Biochemist: What is the target, and how does the starting design sit on it?

Structural biologist: It is the biotin carboxyl carrier protein of acetyl-CoA carboxylase from Breznakiellaceae, or possibly one domain of it. Every structure and outcome here is computed, and none comes from an assay.

Biochemist: The target sequence is: MNEKQILTLVDKFSSSSIAELDLNDGTSHLILRKEIAFTSGVANPQAAPLVPGTAEGPVHLAIPVGKVETLSEGEKITSPIVATFYASASPDSPAFVSPGTKVKAGATLCILEAMKMMNHLEAEFDCEIIKTHASSGDLVEYGQALFTVKRL

Our 94-residue helical minibinder starts as: GNHSSDSADADLKRAFQLFFRFIYRVRRGYNSREAQEFLREMQRIFRRKGLSSRDYREFKELFYEFLEAKRSGDEKKARKAARKIQRFFERLAQ

A model of the two together, with the target as the first chain:
């Protein structure tokens, strides 16, 4: 892979929502990761509100909980298809998840019914459910947010 | 119904399930090997149960349209392509 190809790939990767790209074409192996993945570096407390030019003011994180929630406003899990959403396996069953539920990768979050099939939508990573955006019986479209989650 | 229709319907549901799993995973990213493996399995399903080579070519064209939209970050195009793929499966299921 030459320099132009690498620069183009980096530019497209930077402008995308993909957090990690692993490209291996047999002779070259390129791995790109966004700082979000490991910088949690929340710019760190700017511990130092010592910076005079940064009248950032909010040095008091007396409400750091709020800051944490802001930083983890969460990722949206969206529908990959047009389907009827179901929060549980049956009307008489409890929902697969609800706000506050922590799940492991592979856990069923909901059912998306399409083509007379019950498609289980599974968590792609360990996460905690922050909010559910759909109710059983709702028609959902591709890209429609179903859950807001926080990675664990 | 005819007997071919019953077999094709079962294989079509399998193909849609495979598509559902792959398109859902693509949100985290994918590599070219994963996409090729997916397409090989889809082609195998299409051929085994008499789905035409035209049907597979149409699917593949729509699938590449979706992938291109995801690579470019164009969510509107990705949504449109995904909807076309689903309609493709729905048409074949009729």
């Amino acid at each position: 892979m030459n320099e132009k190809q690498i620069l183009t790939l980096v530019d497209k990767f930077s402008s995308s929502s993909i957090a990690e790209l692993d490209l291996n074409d047999g002779t070259s192996h390129l791995i790109l990761r966004k700082e979000i993945a490991f910088t949690s570096g929340v710019a760190n407390p700017q511990a130092a509100p010592l910076v005079p030019g940064t009248a950032e003011g909010p040095v008091h994180l007396a409400i750091p909980v709020g800051k944490v929630e802001t930083l983890s406003e969460g990722e949206k899990i969206t529908s990959p298809i047009v389907a009827t959403f179901y929060a549980s396996a049956s009307p008489d069953s409890p929902a697969f998840v609800s706000p506050g539920t922590k799940v492991k990768a592979g856990a069923t979050l909901c059912i998306l019914e399409a083509m007379k099939m019950m498609n289980h939508l599974e968590a792609e990573f360990d996460c905690e459910i922050i909010k559910t955006h759909a109710s059983s019986g709702d028609l959902v479209e591709y890209g429609q947010a179903l859950f807001t989650v926080k990675r664990l | 119904g005819n007997h071919s229709s019953d077999s094709a319907d079962a294989d079509l549901k399998r193909a849609f399930q495979l598509f559902f799993r792959f398109i859902y995973r693509v949100r985290r990213g994918y590599n070219s090997r994963e996409a090729q493996e997916f397409l090989r399995e889809m082609q195998r399903i299409f051929r085994r149960k008499g789905l035409s080579s035209r049907d597979y070519r149409e699917f593949k064209e729509l699938f590449y349209e979706f992938l291109e939209a995801k690579r470019s970050g164009d969510e509107k195009k990705a949504r449109k392509a995904a909807r076309k793929i689903q309609r493709f499966f729905e048409r074949l299921a009729q």

Structural biologist: The binder's first helix lays Phe16, Phe20 and Tyr24 across a largely hydrophobic target surface that includes Pro80, Ile81, Met115, Met117 and Leu121. Its third and fourth helices meet target Tyr142. Binder Arg28 and Arg83 form salt bridges with target Glu124 and Glu141, respectively.

Biochemist: What do the binder mutations K13Y and Y24H do together?

Structural biologist: Lys13 rests against target Met117. Tyr24 touches target Ile77, Pro80, Leu121, Glu122 and Glu124, and hydrogen-bonds to the Glu122 backbone. Predicted affinity falls. The binder shifts, and Tyr13 still meets Met117, but His24 keeps only Pro80 and Glu124. Its shorter reach may be responsible, though the mutations are not separated.

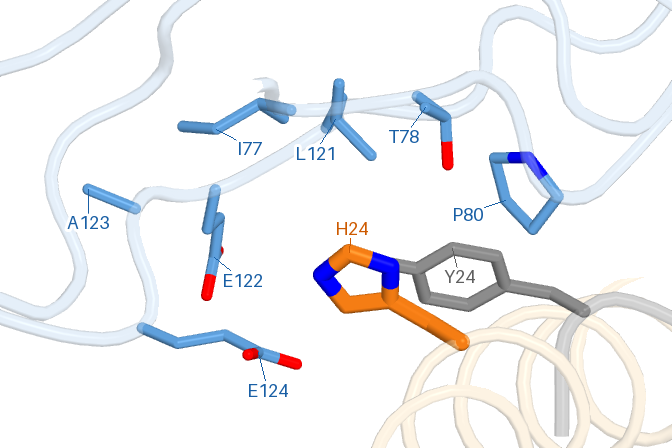
Y24H near target Pro80, Leu121, Glu122 and Glu124, with the old side chain gray, the new one orange and target residues blue. Only one of the repeated predictions is pictured each time, with dashes for its possible hydrogen bonds; only those that persist from model to model count as bonds in the text.

Biochemist: And Q43D, in the second helix?

Structural biologist: Gln43 has no lasting contact with the target. The mutation is expected to enhance affinity, making this design the current lead. The binder settles differently, but Asp43 makes no stable contact either, so the contacts leave the gain unexplained.

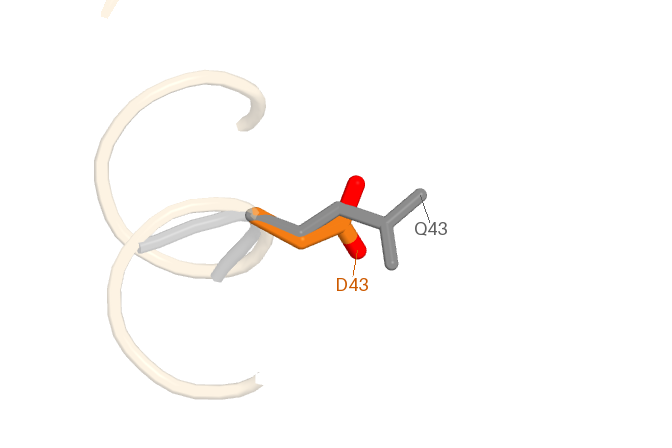
Q43D, with no target residue near enough to draw.

Biochemist: What about Y24R with E68R?

Structural biologist: Tyr24 still lies over target Pro80 and Leu121 and bonds to the Glu122 backbone, while Glu68, in helix three, has no regular partner. Computed binding goes down sharply. Yet Arg24 keeps those contacts and adds a salt bridge to target Glu124. The pose moves, binder Arg27 gains a hydrogen bond to target Thr78, and binder Gln17 leaves target Met117. Perhaps a flexible charged chain replaces a ring poorly, but Arg68, though it makes no stable contact, could also matter.

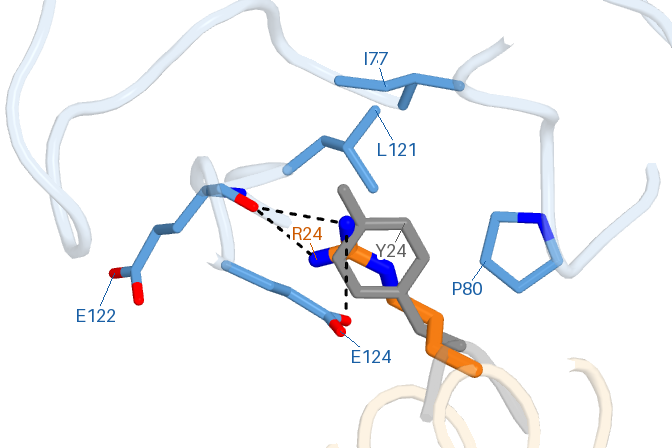
Y24R beside target Pro80, Leu121, Glu122 and Glu124.

Biochemist: How does Y24Q fare alone?

Structural biologist: It replaces the same tyrosine, which also touches target Ile77 and Glu124, and is expected to reduce affinity. Gln24 retains only Pro80 and Leu121, without the backbone hydrogen bond. This isolates the position and suggests that a large ring covers the patch better than a smaller polar chain.

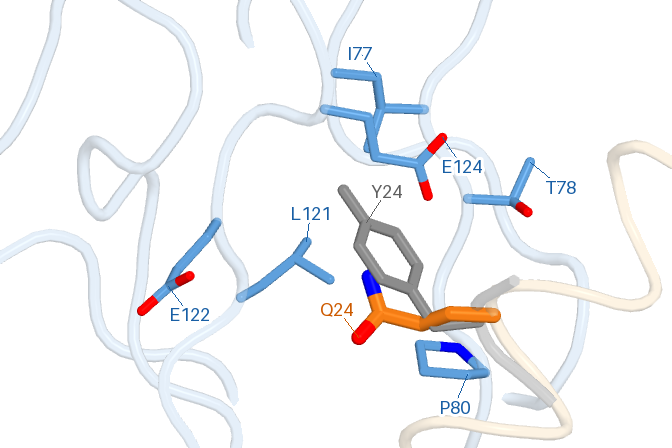
Y24Q near target Ile77, Pro80, Leu121 and Glu122.

Biochemist: What happens with A82L, in the fourth helix?

Structural biologist: Ala82 sits against target Tyr142. Predicted affinity falls steeply. Leu82 still touches that ring, but the binder moves: its Gln17, Arg27 and Gln86 lose contacts with target Met117, Glu124 and Val82, respectively, although its Phe16 gains target Asn119. Leucine probably needs more room than the site offers.

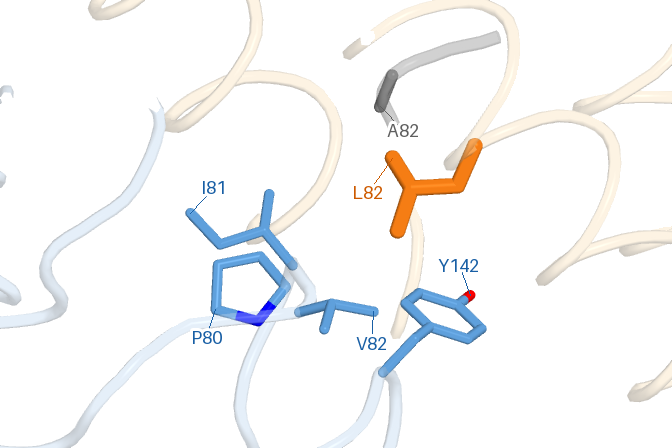
A82L beside target Pro80, Ile81, Val82 and Tyr142.

Biochemist: And E75R with A82V?

Structural biologist: Glu75 only grazes target Tyr142, the ring that Ala82 rests on. The pair is predicted to be advantageous and joins Q43D in the current lead. In the adjusted pose, Arg75 has no persistent contact and Val82 meets Tyr142. Compact valine may fill space without crowding, though the charge reversal could contribute too.

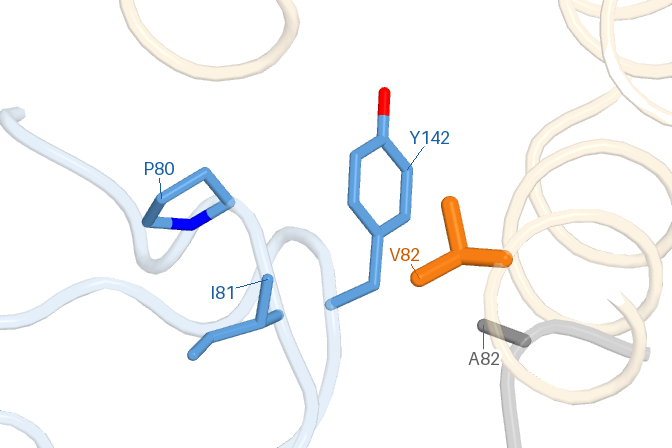
A82V beside target Pro80, Ile81 and Tyr142.

Biochemist: What do K76Y and V82L do to that design?

Structural biologist: Lys76 has no regular target partner, and binder Val82 touches target Tyr142. Computed binding drops a long way. Tyr76 finds no partner, and Leu82 stays on Tyr142, but binder Ile23 loses that ring and binder Phe20 loses target His120 and Leu121. Given the earlier leucine result, crowding at position 82 is the likelier cause.

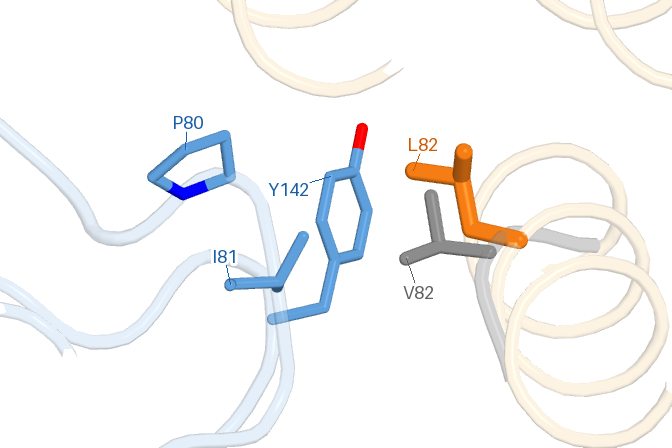
V82L near target Pro80, Ile81 and Tyr142.

Biochemist: How about I23M with S32E?

Structural biologist: Ile23 touches target Pro80 and Tyr142, while Ser32, in helix two, makes no lasting contact. Predicted affinity rises, and both mutations enter the current lead. Met23 keeps the same partners, and its flexible chain may fit them better. Glu32 has no stable contact, but a close approach between binder Arg28 and target Arg151 disappears, possibly easing repulsion. Either mutation could account for the gain.

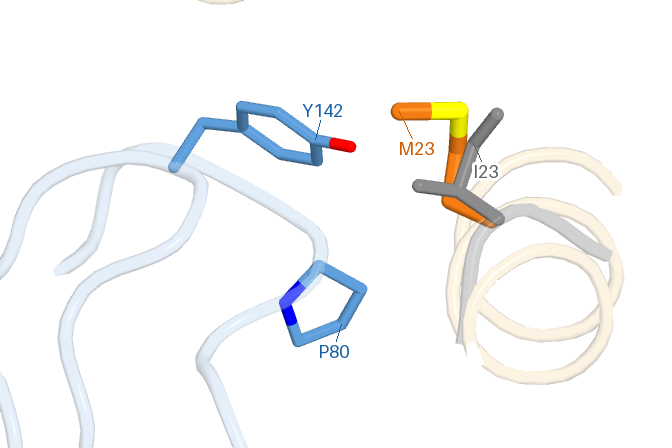
I23M beside target Pro80 and Tyr142.

Biochemist: What about Y24F and F66W?

Structural biologist: Tyr24 supplies its ring contacts and its bond to the target Glu122 backbone, and Phe66 leans on target Tyr142. The pair is predicted to be tolerated, with little change, so the current lead stays. Phe24 loses the hydrogen bond but keeps target Pro80, Leu121 and Glu124 and adds Ile77. Trp66 retains Tyr142 and hydrogen-bonds to it. Large rings may suffice at both positions, or a gain may offset a loss.

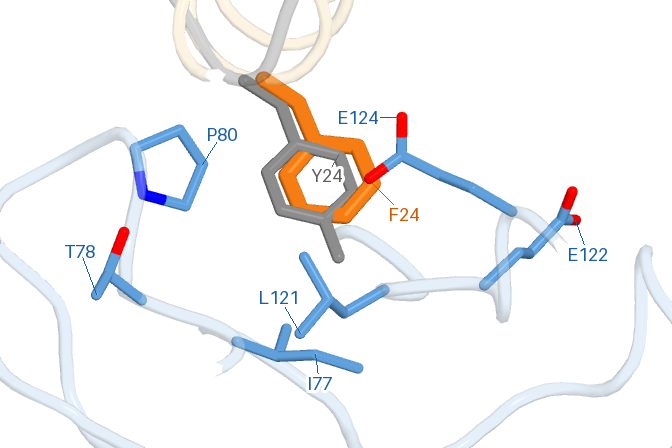
Y24F near target Ile77, Pro80, Leu121 and Glu122.

Biochemist: And R27K, which keeps the charge?

Structural biologist: Arg27 forms a salt bridge with target Glu124. Computed binding goes down. Lys27 gives up the bridge and hydrogen-bonds to the target Thr78 backbone instead. Arginine's longer reach and broad charged tip probably suit the glutamate better.

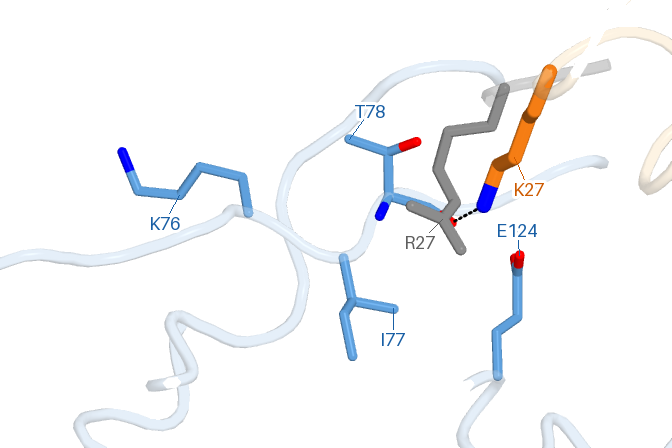
R27K near target Thr78 and Glu124.

Biochemist: What comes of F66L with F89Y?

Structural biologist: Phe66 touches target Tyr142, and Phe89, in helix four, touches target Met115. The combination is predicted to be highly damaging. Tyr89 keeps Met115, but Leu66 no longer holds Tyr142, which hydrogen-bonds to binder Lys70 in a shifted pose. Losing the ring at 66 may hurt, as may placing a hydroxyl near the nonpolar methionine.

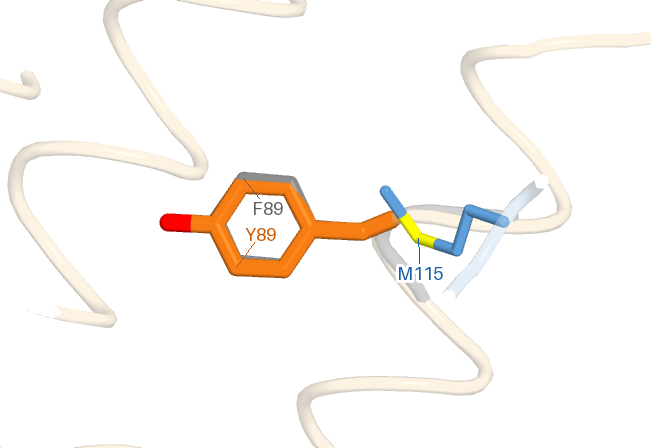
F89Y beside target Met115.

Biochemist: And F20V with F66I?

Structural biologist: Phe20 now covers target Pro80, Ile81 and Asn119, with Phe66 on target Tyr142. Predicted affinity falls. Val20 loses Pro80, and Ile66 loses Tyr142. Binder Phe16 also leaves target Ile81, while binder Tyr24 loses target Glu124 and its backbone hydrogen bond. The smaller side chains probably leave gaps, though their shares cannot be separated.

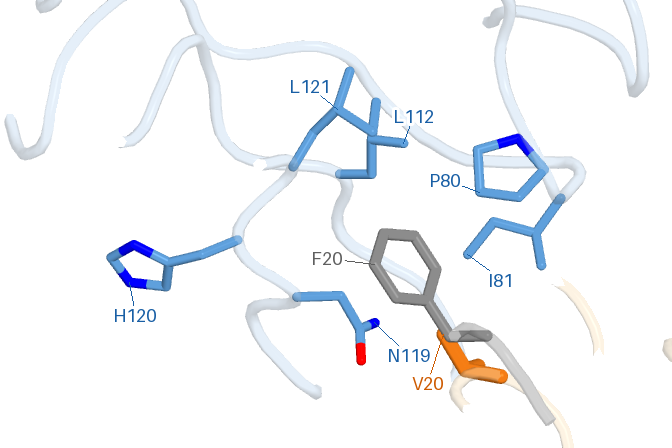
F20V near target Pro80, Ile81 and Asn119.

Biochemist: How do R27S and V82F fare?

Structural biologist: They replace the arginine paired with target Glu124 and the valine against target Tyr142. This design is expected to reduce affinity greatly. Ser27 merely brushes target Thr78. Phe82 touches target Ile81, Val82 and Tyr142, but binder Ala78 loses Tyr142. More contacts need not mean a better fit, and both crowding and the missing salt bridge are plausible causes.

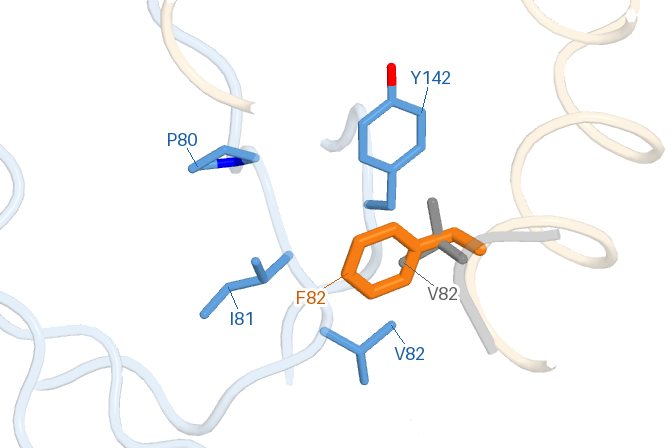
V82F beside target Ile81, Val82 and Tyr142.

Biochemist: What about F19W with F20M?

Structural biologist: Both phenylalanines touch target Ile81, and Phe20 also meets target Pro80 and Asn119. Computed binding goes down markedly. Trp19 keeps Ile81, and binder Arg27 gains contact with target Thr78, but Met20 loses Pro80 and binder Tyr24 loses its backbone hydrogen bond. Those losses echo the valine design, suggesting that the ring at 20 helps seat the helix. Tryptophan's bulk could also contribute.

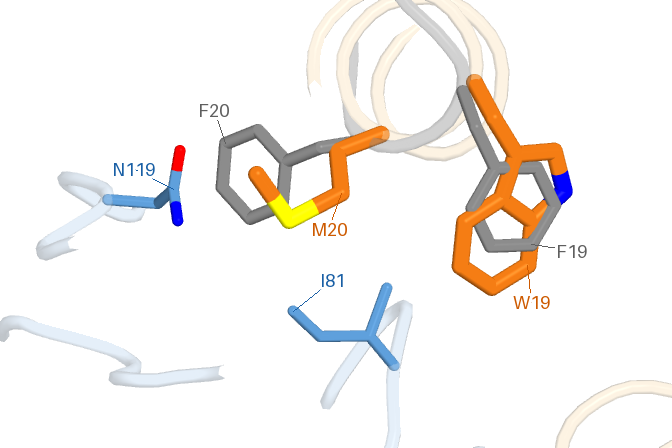
F19W and F20M near target Ile81 and Asn119.

Biochemist: And F16L with R79A?

Structural biologist: Phe16 contacts target Ile81, Ala114, Met115 and Met117, while Arg79 lies along target Glu141 and Tyr142. Predicted affinity is about unchanged, and the current lead stays. Leu16 keeps only the methionines, and Ala79 only Tyr142. As the binder shifts, its Gln86 gains target Met115 and its Leu12 loses it. The contacts do not explain why this costs so little.

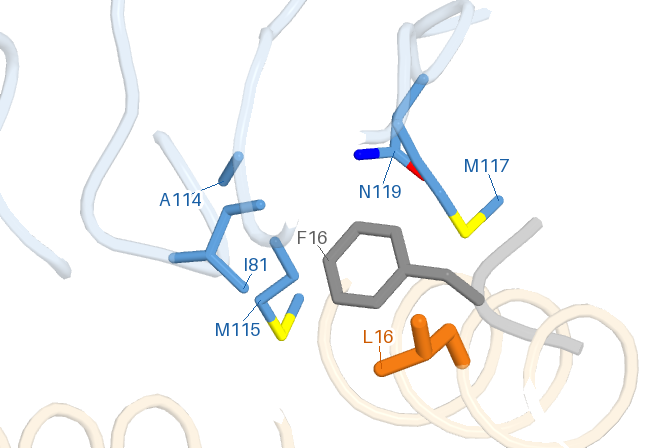
F16L near target Ile81, Ala114, Met115 and Met117.

Biochemist: Which design comes out best overall?

Structural biologist: The one carrying I23M, S32E, Q43D, E75R and A82V. Its predicted affinity is far above the starting design's, and its interface is modelled with confidence.

Its sequence is: GNHSSDSADADLKRAFQLFFRFMYRVRRGYNEREAQEFLREMDRIFRRKGLSSRDYREFKELFYEFLEAKRSGDRKKARKAVRKIQRFFERLAQ

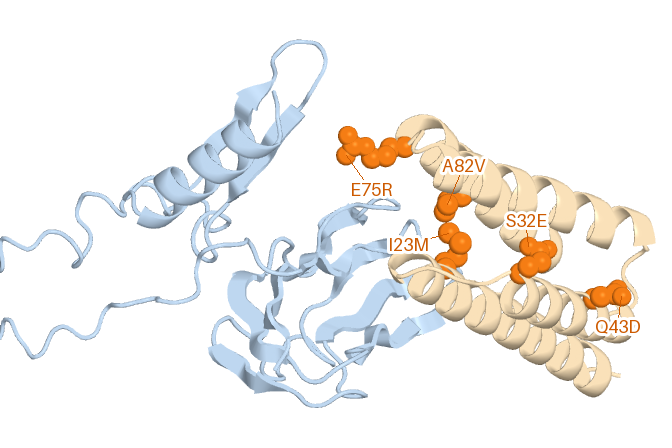
The final complex, with the target pale blue, the binder pale orange and side chains that differ from the start as orange spheres.

Biochemist: So what does this target want from a binder?

Structural biologist: The predictions favor large rings at binder positions 20 and 24, over target Pro80, Ile81 and Leu121. Phenylalanine suits 20, and tyrosine at 24 also bonds to the target Glu122 backbone, although phenylalanine is tolerated there alongside Trp66. Around target Tyr142, they favor an aromatic residue at 66 and a small one at 82, with Val82 and Met23 each arriving in a successful pair.

Binder Phe16, Phe19 and Phe89 provide nonpolar cover for target Ile81 and the methionines, with some apparent latitude at 16. At the edges, the predictions favor arginine at 27 facing target Glu124, and the best design keeps the salt bridges of binder Arg28 and Arg83. They disfavor leucine or phenylalanine at 82, histidine, glutamine or arginine at 24, and losing the rings at 20 and 66, though much of that evidence comes from paired mutations.